Client: The target is an actinomycete protein of the polyketide cyclase / dehydrase and lipid transport family.

Target sequence: MSGSPPFVDEHRITVGAPRERVWAAARDYCERSLVKDRDSPLFRLLGTEPRTGFTIAAQAPGKWLELEGRHRFAQYRLHFELDDLGGGSTGLAALTYADFPGLSGRVYRLLVVGSGGHRVAVRGMLRSISRSSRVD

Starting antibody Fv: VH: EVQLVQSGAEVKKPGSSVKVSCKASGGTFSSFIISWVRQAPGQGLEWMGGIVTDLGNTNYAQKFQGRVTITADESTSTAYMELSSLRSEDTAVYYCARTKFPPRMIEIWGQGTLVTVSS VL: NFMLTQPHSVSESPGKTVTISCTRSSGSIGSNFVYWYQQRPGSAPTTVIYRNSNRSSGVPDRFSGSIDSSSNSASLTISGLKTEDEADYYCQSYDSSTYSIVFGGGTKLTVL

Predicted complex (target, then binder):
């Protein structure tokens, strides 16, 4: 789509739960942990907007959920997508889009994405959603 | 640089079965679908079915339901497609393909296996 | 469940532009992403367009993909045609109701 930040990466897991439960878990995780979570000294240092790091930008219930945010080094979108695999199982992916303006943005990208920190954080999110979706 | 390497060409008689293997090397096998797609001489691509590699869930095209069995062995990173009750119209090149989800996208194709069914 | 219909063949001269259509028979073209594959004789297919309009790595800028809701179709457009573009082209989508990958019938592109 025109005006969308560039694609960064994608991470994916299989979840042994129906799409409806994975959707509920993903929505809850995002609301609890990414949208309405606590203020952070790191987020204040980065100048994140919103202060919590993310806001829900759009969604198609049961199918995908999109969050966005920005700070002094990046504009970013985090897109969760669900795929009904049949047999009570769901494919869950997280796609990251981000623009890292200027030299400082490119350095920030290397420190966060190039280091593997982003990968660890996103895979942690996916595992938390997977765990939550299977408990009930 | 994931590669899918398939077993060699086979000649089969009508009424028999064929089992084609598809070994993934150089990358991740888990959390993908291995799809099987065939192509008869001079014809288009025809999806037969697929398997979720780590969960074992399968889906088959209605045309092949009852004749095709798709399996996967995570320990060897190998998927198999077995087609039974072969007929001459089953003569085709059979491709395995690694398919992402979501969305359903064929990412990597195997080299193809020619199966010839003749008496 | 639905079908994807492509023209059997298209041809055009080097340097010109060709568009290959892929029309969905029922349900919206926008319900699932469309993918495009190129297949040369004797070779396995390769992906050229994914998620409607994104080029695969190494695919030249002259390849582009689009969808059109009013005609319920997807299109592969190749500008600046080169003889190396001669191949069969397949569109593909996904039928979530049957968990099935659906291919179009294929289009033979000839560059004269």
């Amino acid at each position: 789509m025109s005006g969308s930040p560039p694609f960064v990466d994608e991470h994916r897991i299989t979840v042994g739960a129906p799409r409806e439960r994975v959707w509920a878990a993903a929505r809850d995780y995002c609301e609890r942990s990414l949208v309405k979570d606590r203020d952070s000294p790191l987020f204040r240092l980065l100048g994140t907007e919103p202060r919590t790091g993310f806001t829900i930008a759009a969604q198609a219930p049961g199918k995908w959920l999109e969050l966005e945010g920005r700070h002094r080094f990046a504009q970013y979108r985090l897109h969760f997508e669900l795929d009904d695999l049949g047999g009570g199982s769901t494919g869950l992916a997280a796609l990251t889009y981000a623009d890292f303006p200027g030299l400082s943005g490119r350095v920030y990208r290397l420190l966060v994405v190039g280091s593997g920190g982003h990968r660890v954080a996103v895979r942690g999110m996916l595992r938390s959603i997977s765990r939550s979706s299977r408990v009930d | 640089e994931v590669q899918l390497v398939q077993s060699g060409a086979e000649v089969k008689k009508p009424g028999s079965s064929v089992k084609v293997s598809c070994k993934a090397s150089g990358g991740t096998f888990s959390s993908f679908i291995i799809s099987w797609v065939r192509q008869a001489p001079g014809q288009g691509l025809e999806w037969m079915g697929g398997i979720v590699t780590d969960l074992g869930n399968t889906n088959y095209a209605q045309k092949f339901q009852g004749r095709v069995t798709i399996t996967a062995d995570e320990s060897t990173s190998t998927a198999y497609m077995e087609l039974s009750s072969l007929r001459s119209e089953d003569t085709a090149v059979y491709y395995c393909a690694r398919t992402k989800f979501p969305p359903r996208m064929i990412e990597i194709w195997g080299q193809g296996t020619l199966v010839t069914v003749s008496s | 469940n639905f079908m994807l219909t492509q023209p059997h063949s298209v041809s055009e001269s080097p340097g010109k532009t060709v568009t290959i259509s892929c029309t969905r028979s029922s349900g919206s073209i926008g319900s699932n992403f469309v993918y495009w594959y190129q297949q040369r004789p004797g070779s396995a297919p390769t992906t050229v367009i994914y998620r409607n309009s994104n080029r695969s790595s190494g695919v030249p800028d002259r390849f582009s993909g689009s969808i059109d809701s009013s005609s319920n179709s997807a299109s592969l457009t190749i500008s600046g045609l080169k003889t190396e573009d001669e191949a069969d082209y397949y569109c593909q989508s996904y039928d979530s109701s049957t968990y099935s990958i659906v291919f179009g019938g294929g289009t033979k592109l000839t560059v004269l």

Consultant: All structures and binding outcomes here are computational predictions, and none has been measured.

Client: Numbering sequentially along each chain, the first mutant has leucine in place of heavy-chain Ser31, which grazes the target's Arg12 and Thr14. What happens?

Consultant: It is predicted to bind far worse than its parent, the starting design, and has no reliable bound structure. A branched, greasy side chain may be a poor neighbour for these polar residues.

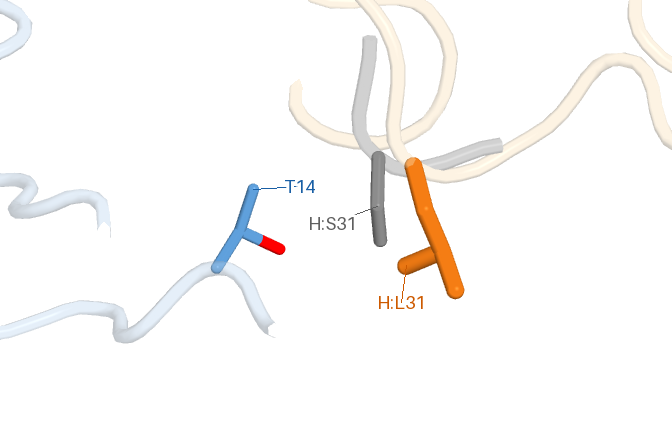
Leucine in place of heavy-chain Ser31, overlaid on the parent's pose near target Thr14, with the old side chain gray, the new one orange and the target blue. In every panel, a dashed line is a polar contact in that particular model; a bond that most other predictions lack is treated as absent in the text.

Client: What about glycine in place of heavy-chain Pro102? In CDR-H3, that proline rests on two target strands, at Glu81 to Asp83 and Gly91 to Ala93.

Consultant: Predicted affinity is much lower, with no dependable pose. Glycine removes the side chain and frees the backbone, probably leaving the loop too flexible.

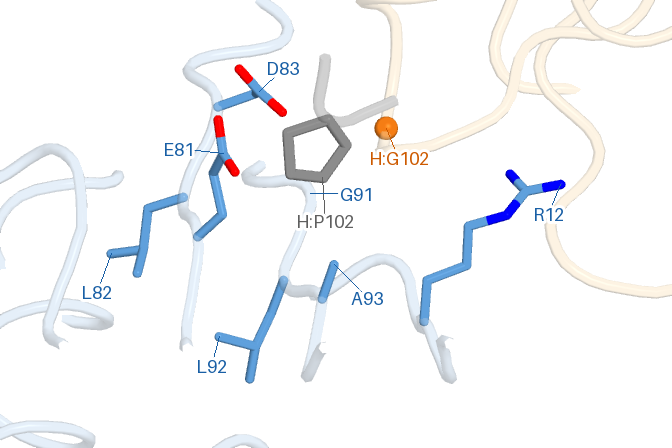
Glycine in place of heavy-chain Pro102, beside target Glu81, Asp83 and Ala93.

Client: Suppose the heavy chain has histidine in place of Phe32 and glycine in place of Val52. Phe32 skims target Arg12, and Val52 leans on target Leu85.

Consultant: The pair comes out far behind in the prediction, and its placement is uncertain. Losing the hydrophobic contact with Leu85 is a plausible cause, though either substitution could be responsible.

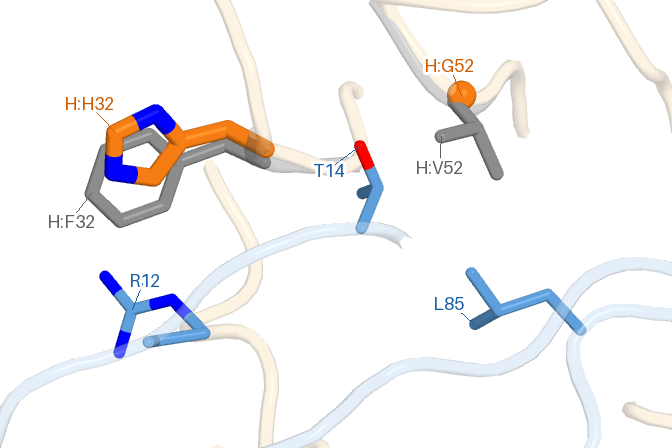
Histidine and glycine in place of heavy-chain Phe32 and Val52, overlaid on the parent's pose near target Arg12 and Leu85.

Client: Heavy-chain Asn57 hydrogen-bonds to the target's Ser89 and Gly86 backbone. How does phenylalanine do in its place?

Consultant: The predicted effect is strongly negative, and no convincing complex emerges. Phenylalanine's ring cannot make those hydrogen bonds, which likely matters beside exposed target backbone.

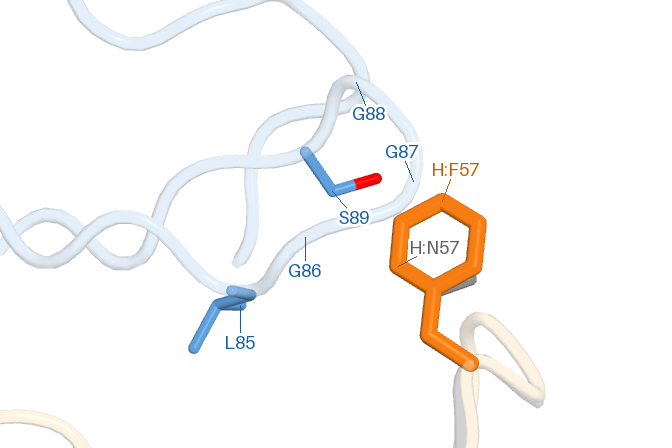
Phenylalanine in place of heavy-chain Asn57, overlaid on the parent's pose near target Gly86 and Ser89.

Client: Take asparagine in place of heavy-chain Ser31, with phenylalanine in place of light-chain Tyr99. The serine makes only glancing contacts, while the tyrosine covers target Asp84, Leu85 and Gly86 and hydrogen-bonds to Asp84.

Consultant: Predicted affinity is about level, so the parent stays. Heavy-chain Asn31 meets target Arg12 and Ile13 and hydrogen-bonds to the side chain and backbone of Thr14. Light-chain Phe99 keeps the packing but lacks the hydroxyl that bonded to Asp84. A gain and a loss may cancel, or both may matter little.

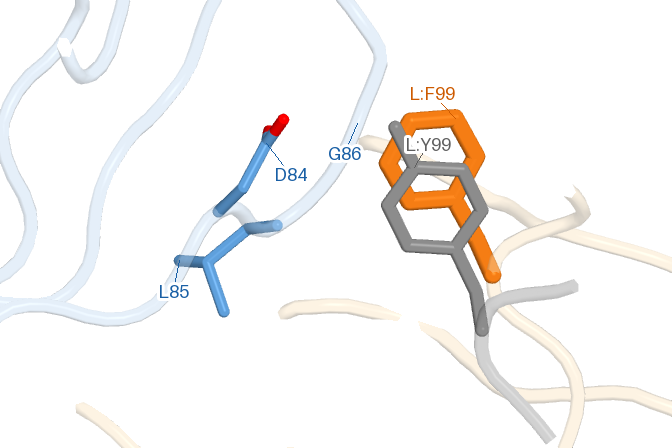
Phenylalanine in place of light-chain Tyr99, beside target Asp84, Leu85 and Gly86.

Client: And isoleucine alone in place of light-chain Tyr99, against those same three target residues?

Consultant: That mutant is predicted to bind better and becomes the parent. Ile99 only brushes target Asp84, so local contacts don't explain the gain. Elsewhere, the heavy-chain Pro102 backbone bonds to target Arg12, and heavy-chain Pro103 meets target Glu81. However, target Thr14 loses its bond to heavy-chain Asp54 and its contact with Phe101, while light-chain Arg51 nears the like-charged target Arg12. The antibody may settle more favorably overall.

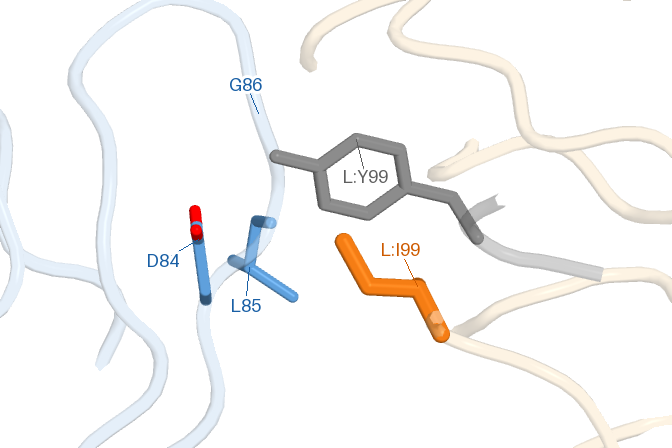
Isoleucine in place of light-chain Tyr99, beside target Asp84, Leu85 and Gly86.

Client: Heavy-chain Leu55 sits against target Thr14. What does tyrosine do in its place?

Consultant: It falls far behind the new parent in the prediction, without a trustworthy pose. The long aromatic side chain may not fit where leucine does.

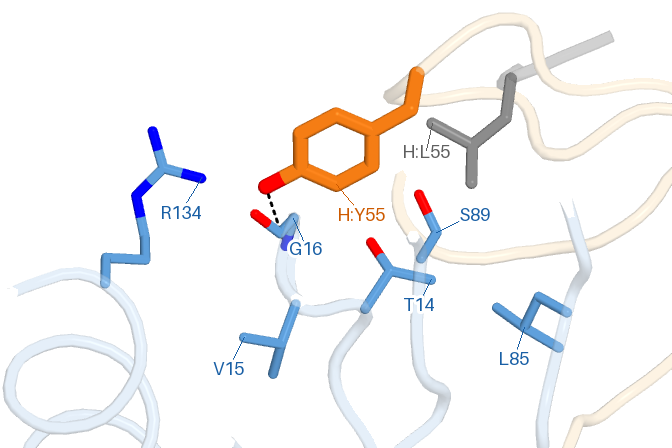
Tyrosine in place of heavy-chain Leu55, near target Thr14, Leu85 and Ser89.

Client: How about isoleucine in place of that Leu55, plus glutamine in place of heavy-chain Arg104? The arginine lies against target Asp83, forms a salt bridge with it and hydrogen-bonds to the Asp84 backbone.

Consultant: Predicted affinity is far lower, and the binding geometry is unresolved. Neutral glutamine cannot keep the salt bridge, but isoleucine's different branching could also disturb the fit at Thr14.

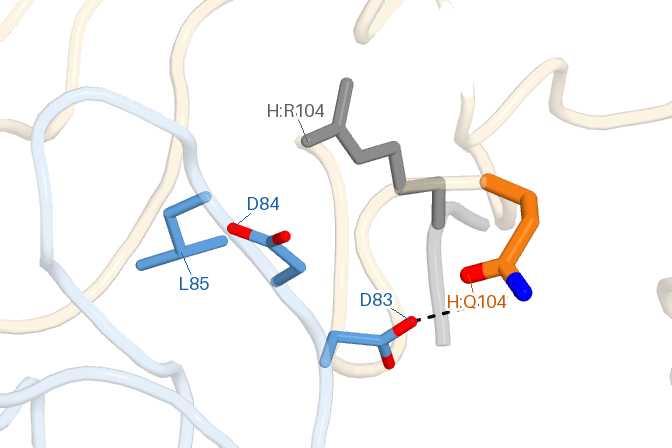
Glutamine in place of heavy-chain Arg104, beside target Asp83 and Asp84.

Client: What if glutamine in place of heavy-chain Arg104 comes with asparagine in place of light-chain Ile99, which hardly reaches target Asp84?

Consultant: This too is predicted to bind much worse, with no clear docking. The two mutants share the loss of arginine, which points toward the Asp83 salt bridge, although neither isolates it.

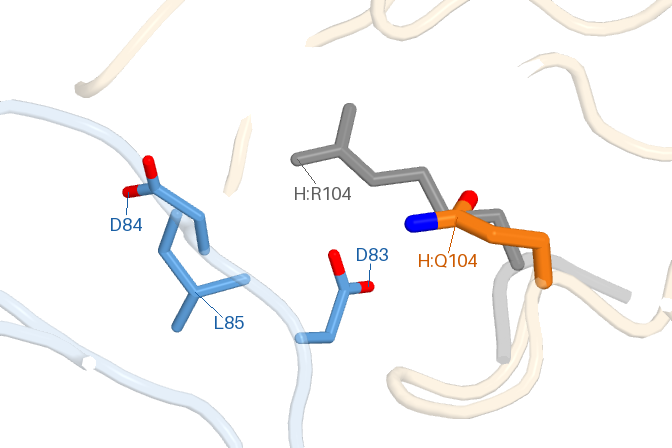
Glutamine in place of heavy-chain Arg104, overlaid on the parent's pose near target Asp83 and Asp84.

Client: Consider glycine in place of light-chain Phe33 and tyrosine in place of light-chain Arg51. Phe33 touches target Glu81. Arg51 forms a salt bridge with that glutamate, contacts target Leu95 and lies near target Arg12.

Consultant: The predicted effect is large and negative, leaving no credible pose. Removing both packing and a countercharge around Glu81 may outweigh any relief from repulsion by Arg12. The substitutions' separate shares are unknown.

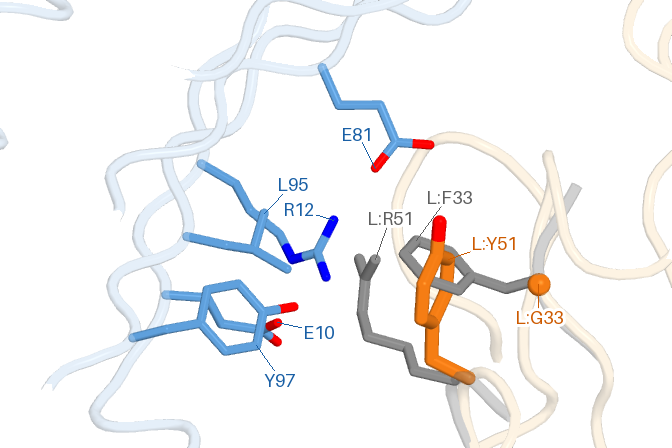
Glycine and tyrosine in place of light-chain Phe33 and Arg51, near target Arg12, Glu81 and Leu95.

Client: Heavy-chain Pro102 now has a backbone bond to target Arg12 as well as its packing across two strands. What happens with alanine in its place?

Consultant: Alanine comes out ahead in the prediction and is carried forward. Its packing narrows to target Glu81, but its backbone now hydrogen-bonds to target Asp83. Unlike proline, alanine has a backbone NH to donate, and it is less flexible than glycine, which may explain why those two replacements differ. Heavy-chain Lys100 adds contact with target Glu10, and heavy-chain Phe101 with target Arg12 and Ile13. Light-chain Arg51 loses both its Glu81 salt bridge and its closeness to Arg12.

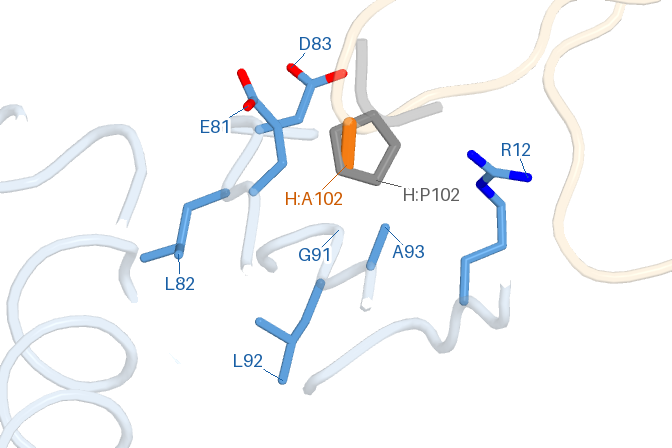
Alanine in place of heavy-chain Pro102, beside target Arg12, Glu81 and Asp83.

Client: And histidine in place of that Ala102, next to target Glu81 and Asp83?

Consultant: Predicted affinity is much lower. Histidine keeps the Asp83 backbone bond, hydrogen-bonds to target Glu10 and touches Glu10, Glu81, Ala93 and Leu95. The light-chain Arg51 salt bridge also returns. But heavy-chain Lys100 loses its packing with target Arg12, Phe101 its backbone bond to Arg12, and Asn57 its bond to target Leu85. The bulky ring seems to gain contacts by displacing its neighbours.

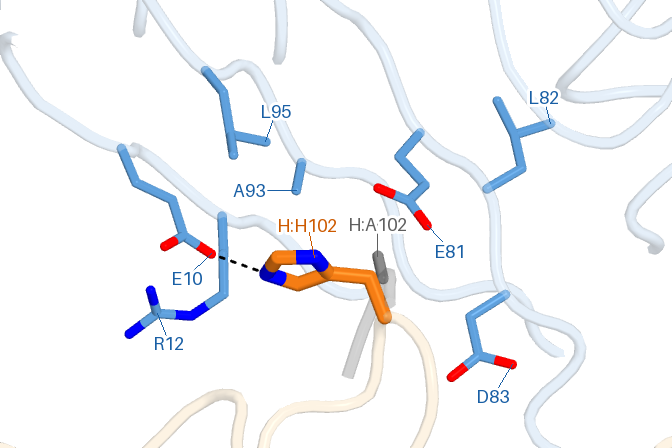
Histidine in place of heavy-chain Ala102, among target Glu10, Glu81, Ala93 and Leu95.

Client: In this parent, heavy-chain Asn57 bonds to the backbone of target Leu85 and Gly86. How does arginine fare in its place?

Consultant: It is predicted to bind worse. Arginine keeps the Gly86 bond and lies along target Gly86 and Gly87, but gives up the Leu85 bond. It is probably too long to position a donor there.

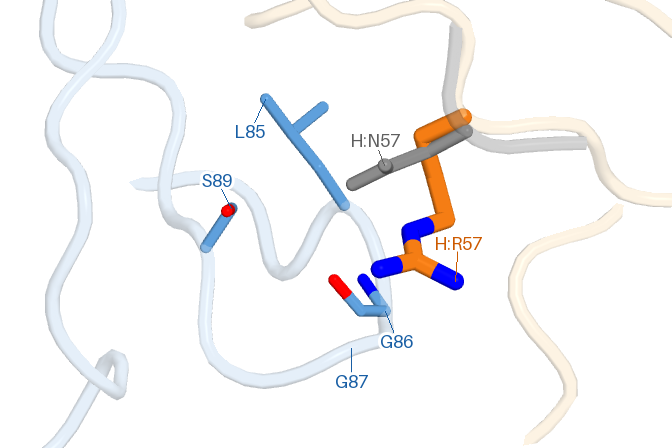
Arginine in place of heavy-chain Asn57, beside target Leu85, Gly86 and Gly87.

Client: What of leucine in place of heavy-chain Pro103, which rests against target Glu81?

Consultant: The prediction puts it far behind, with no settled binding mode. This proline may hold CDR-H3 in shape, and a larger hydrophobic group may suit the charged glutamate poorly.

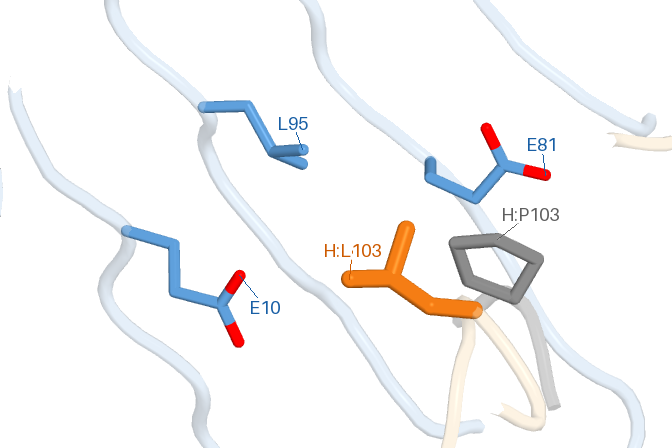
Leucine in place of heavy-chain Pro103, near target Glu10, Glu81 and Leu95.

Client: Suppose asparagine goes in place of heavy-chain Val52, against target Leu85.

Consultant: Predicted affinity drops sharply, and the new contacts cannot be assigned reliably. A polar amide is likely a poor partner for leucine. The earlier mutant with glycine here also fits a need for hydrophobic contact.

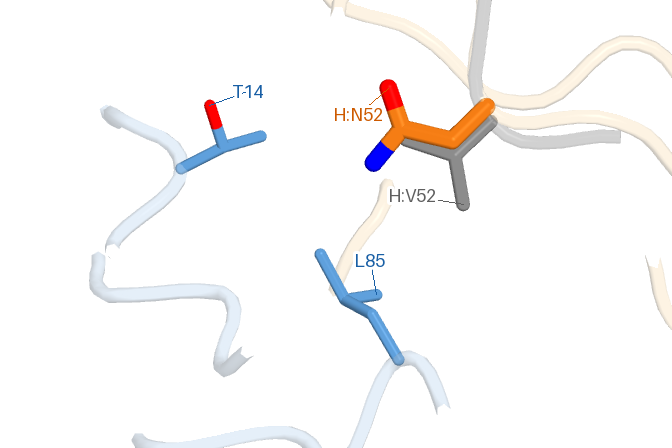
Asparagine in place of heavy-chain Val52, overlaid on the parent's pose near target Thr14 and Leu85.

Client: What about serine in place of heavy-chain Lys100, with leucine in place of heavy-chain Pro103? The lysine touches target Glu10 and Arg12, forming a salt bridge with Glu10, while the proline meets Glu81.

Consultant: The pair is predicted to bind far worse, again without a well-defined complex. Losing the salt bridge could hurt, but the leucine was very unfavorable alone, so this says little about lysine.

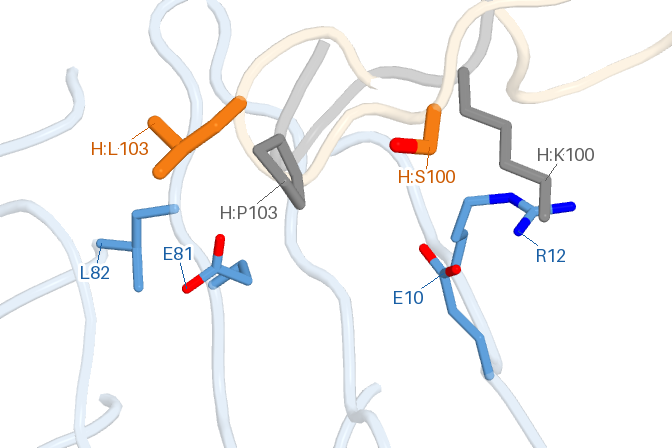
Serine and leucine in place of heavy-chain Lys100 and Pro103, near target Glu10, Arg12 and Glu81.

Client: Take histidine in place of heavy-chain Asn57, with tyrosine in place of light-chain Ile99. The asparagine bonds to the target backbone at Leu85 and Gly86, and the isoleucine just skims Asp84 and Gly86.

Consultant: The predicted effect is positive, and both substitutions are kept. Histidine retains the Leu85 bond and lies against Gly86, while tyrosine regains its Asp84 bond and its packing from Asp84 to Gly86. Heavy-chain Asn59 also bonds to the Leu85 backbone, and the Ala102 backbone to target Arg12. Heavy-chain Asp54 gains packing with target Thr14, while Lys100 loses packing with target Glu10. Histidine may suit this spot by combining a compact ring with a hydrogen-bond donor, but neither substitution can be credited alone.

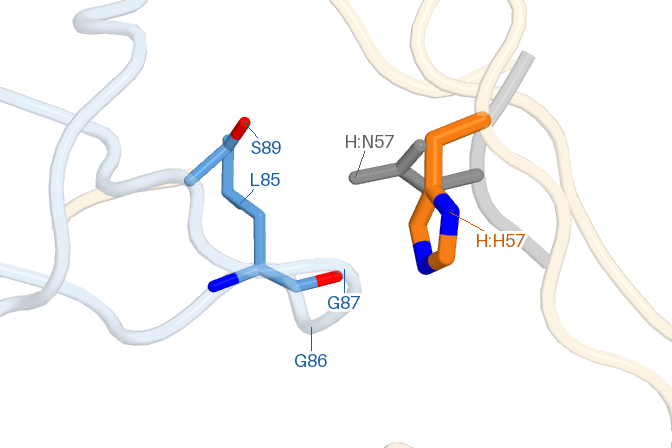
Histidine in place of heavy-chain Asn57, beside target Leu85 and Gly86.

Client: Which design ranks best overall?

Consultant: That one, which is predicted to bind far better than the start. It differs only by heavy-chain His57 and Ala102, since light-chain position 99 is tyrosine again.

Its sequence: VH: EVQLVQSGAEVKKPGSSVKVSCKASGGTFSSFIISWVRQAPGQGLEWMGGIVTDLGHTNYAQKFQGRVTITADESTSTAYMELSSLRSEDTAVYYCARTKFAPRMIEIWGQGTLVTVSS VL: NFMLTQPHSVSESPGKTVTISCTRSSGSIGSNFVYWYQQRPGSAPTTVIYRNSNRSSGVPDRFSGSIDSSSNSASLTISGLKTEDEADYYCQSYDSSTYSIVFGGGTKLTVL

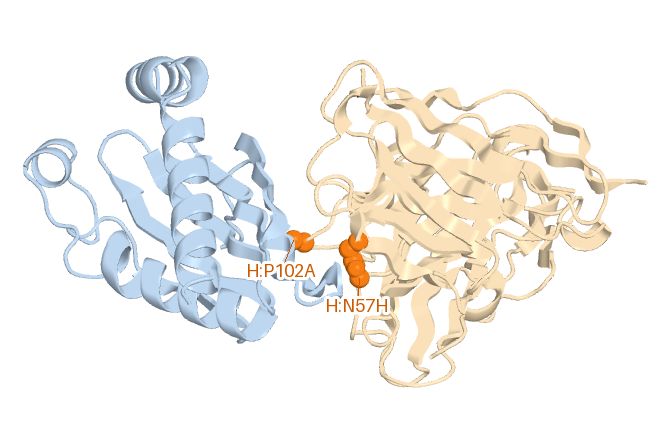
The final complex, with the target pale blue, the antibody pale orange, and heavy-chain His57 and Ala102 as orange spheres.

Client: What does this target want from a binder?

Consultant: The predictions favor a CDR-H3 fitted closely to the target's strands. Heavy-chain Phe101 supplies broad aromatic packing, small Ala102 offers backbone bonds to target Arg12 and Asp83, and Pro103 probably supplies rigidity. Flanking them, positive Lys100 and Arg104 pair with target Glu10 and Asp83, though neither was changed alone.

In heavy-chain CDR-H2, they favor modest hydrophobic side chains at 52 and 55, against target Leu85 and Thr14, and a compact donor at 57 for the Leu85 backbone. Light-chain position 99 is more permissive, accommodating tyrosine or isoleucine.

On the heavy chain, the predictions argue against leucine at 31 or 103, a polar amide at 52, a large ring at 55, phenylalanine or arginine at 57, and either glycine or bulk at 102. Preserving loop shape and backbone hydrogen bonds appears to matter more than adding contacts.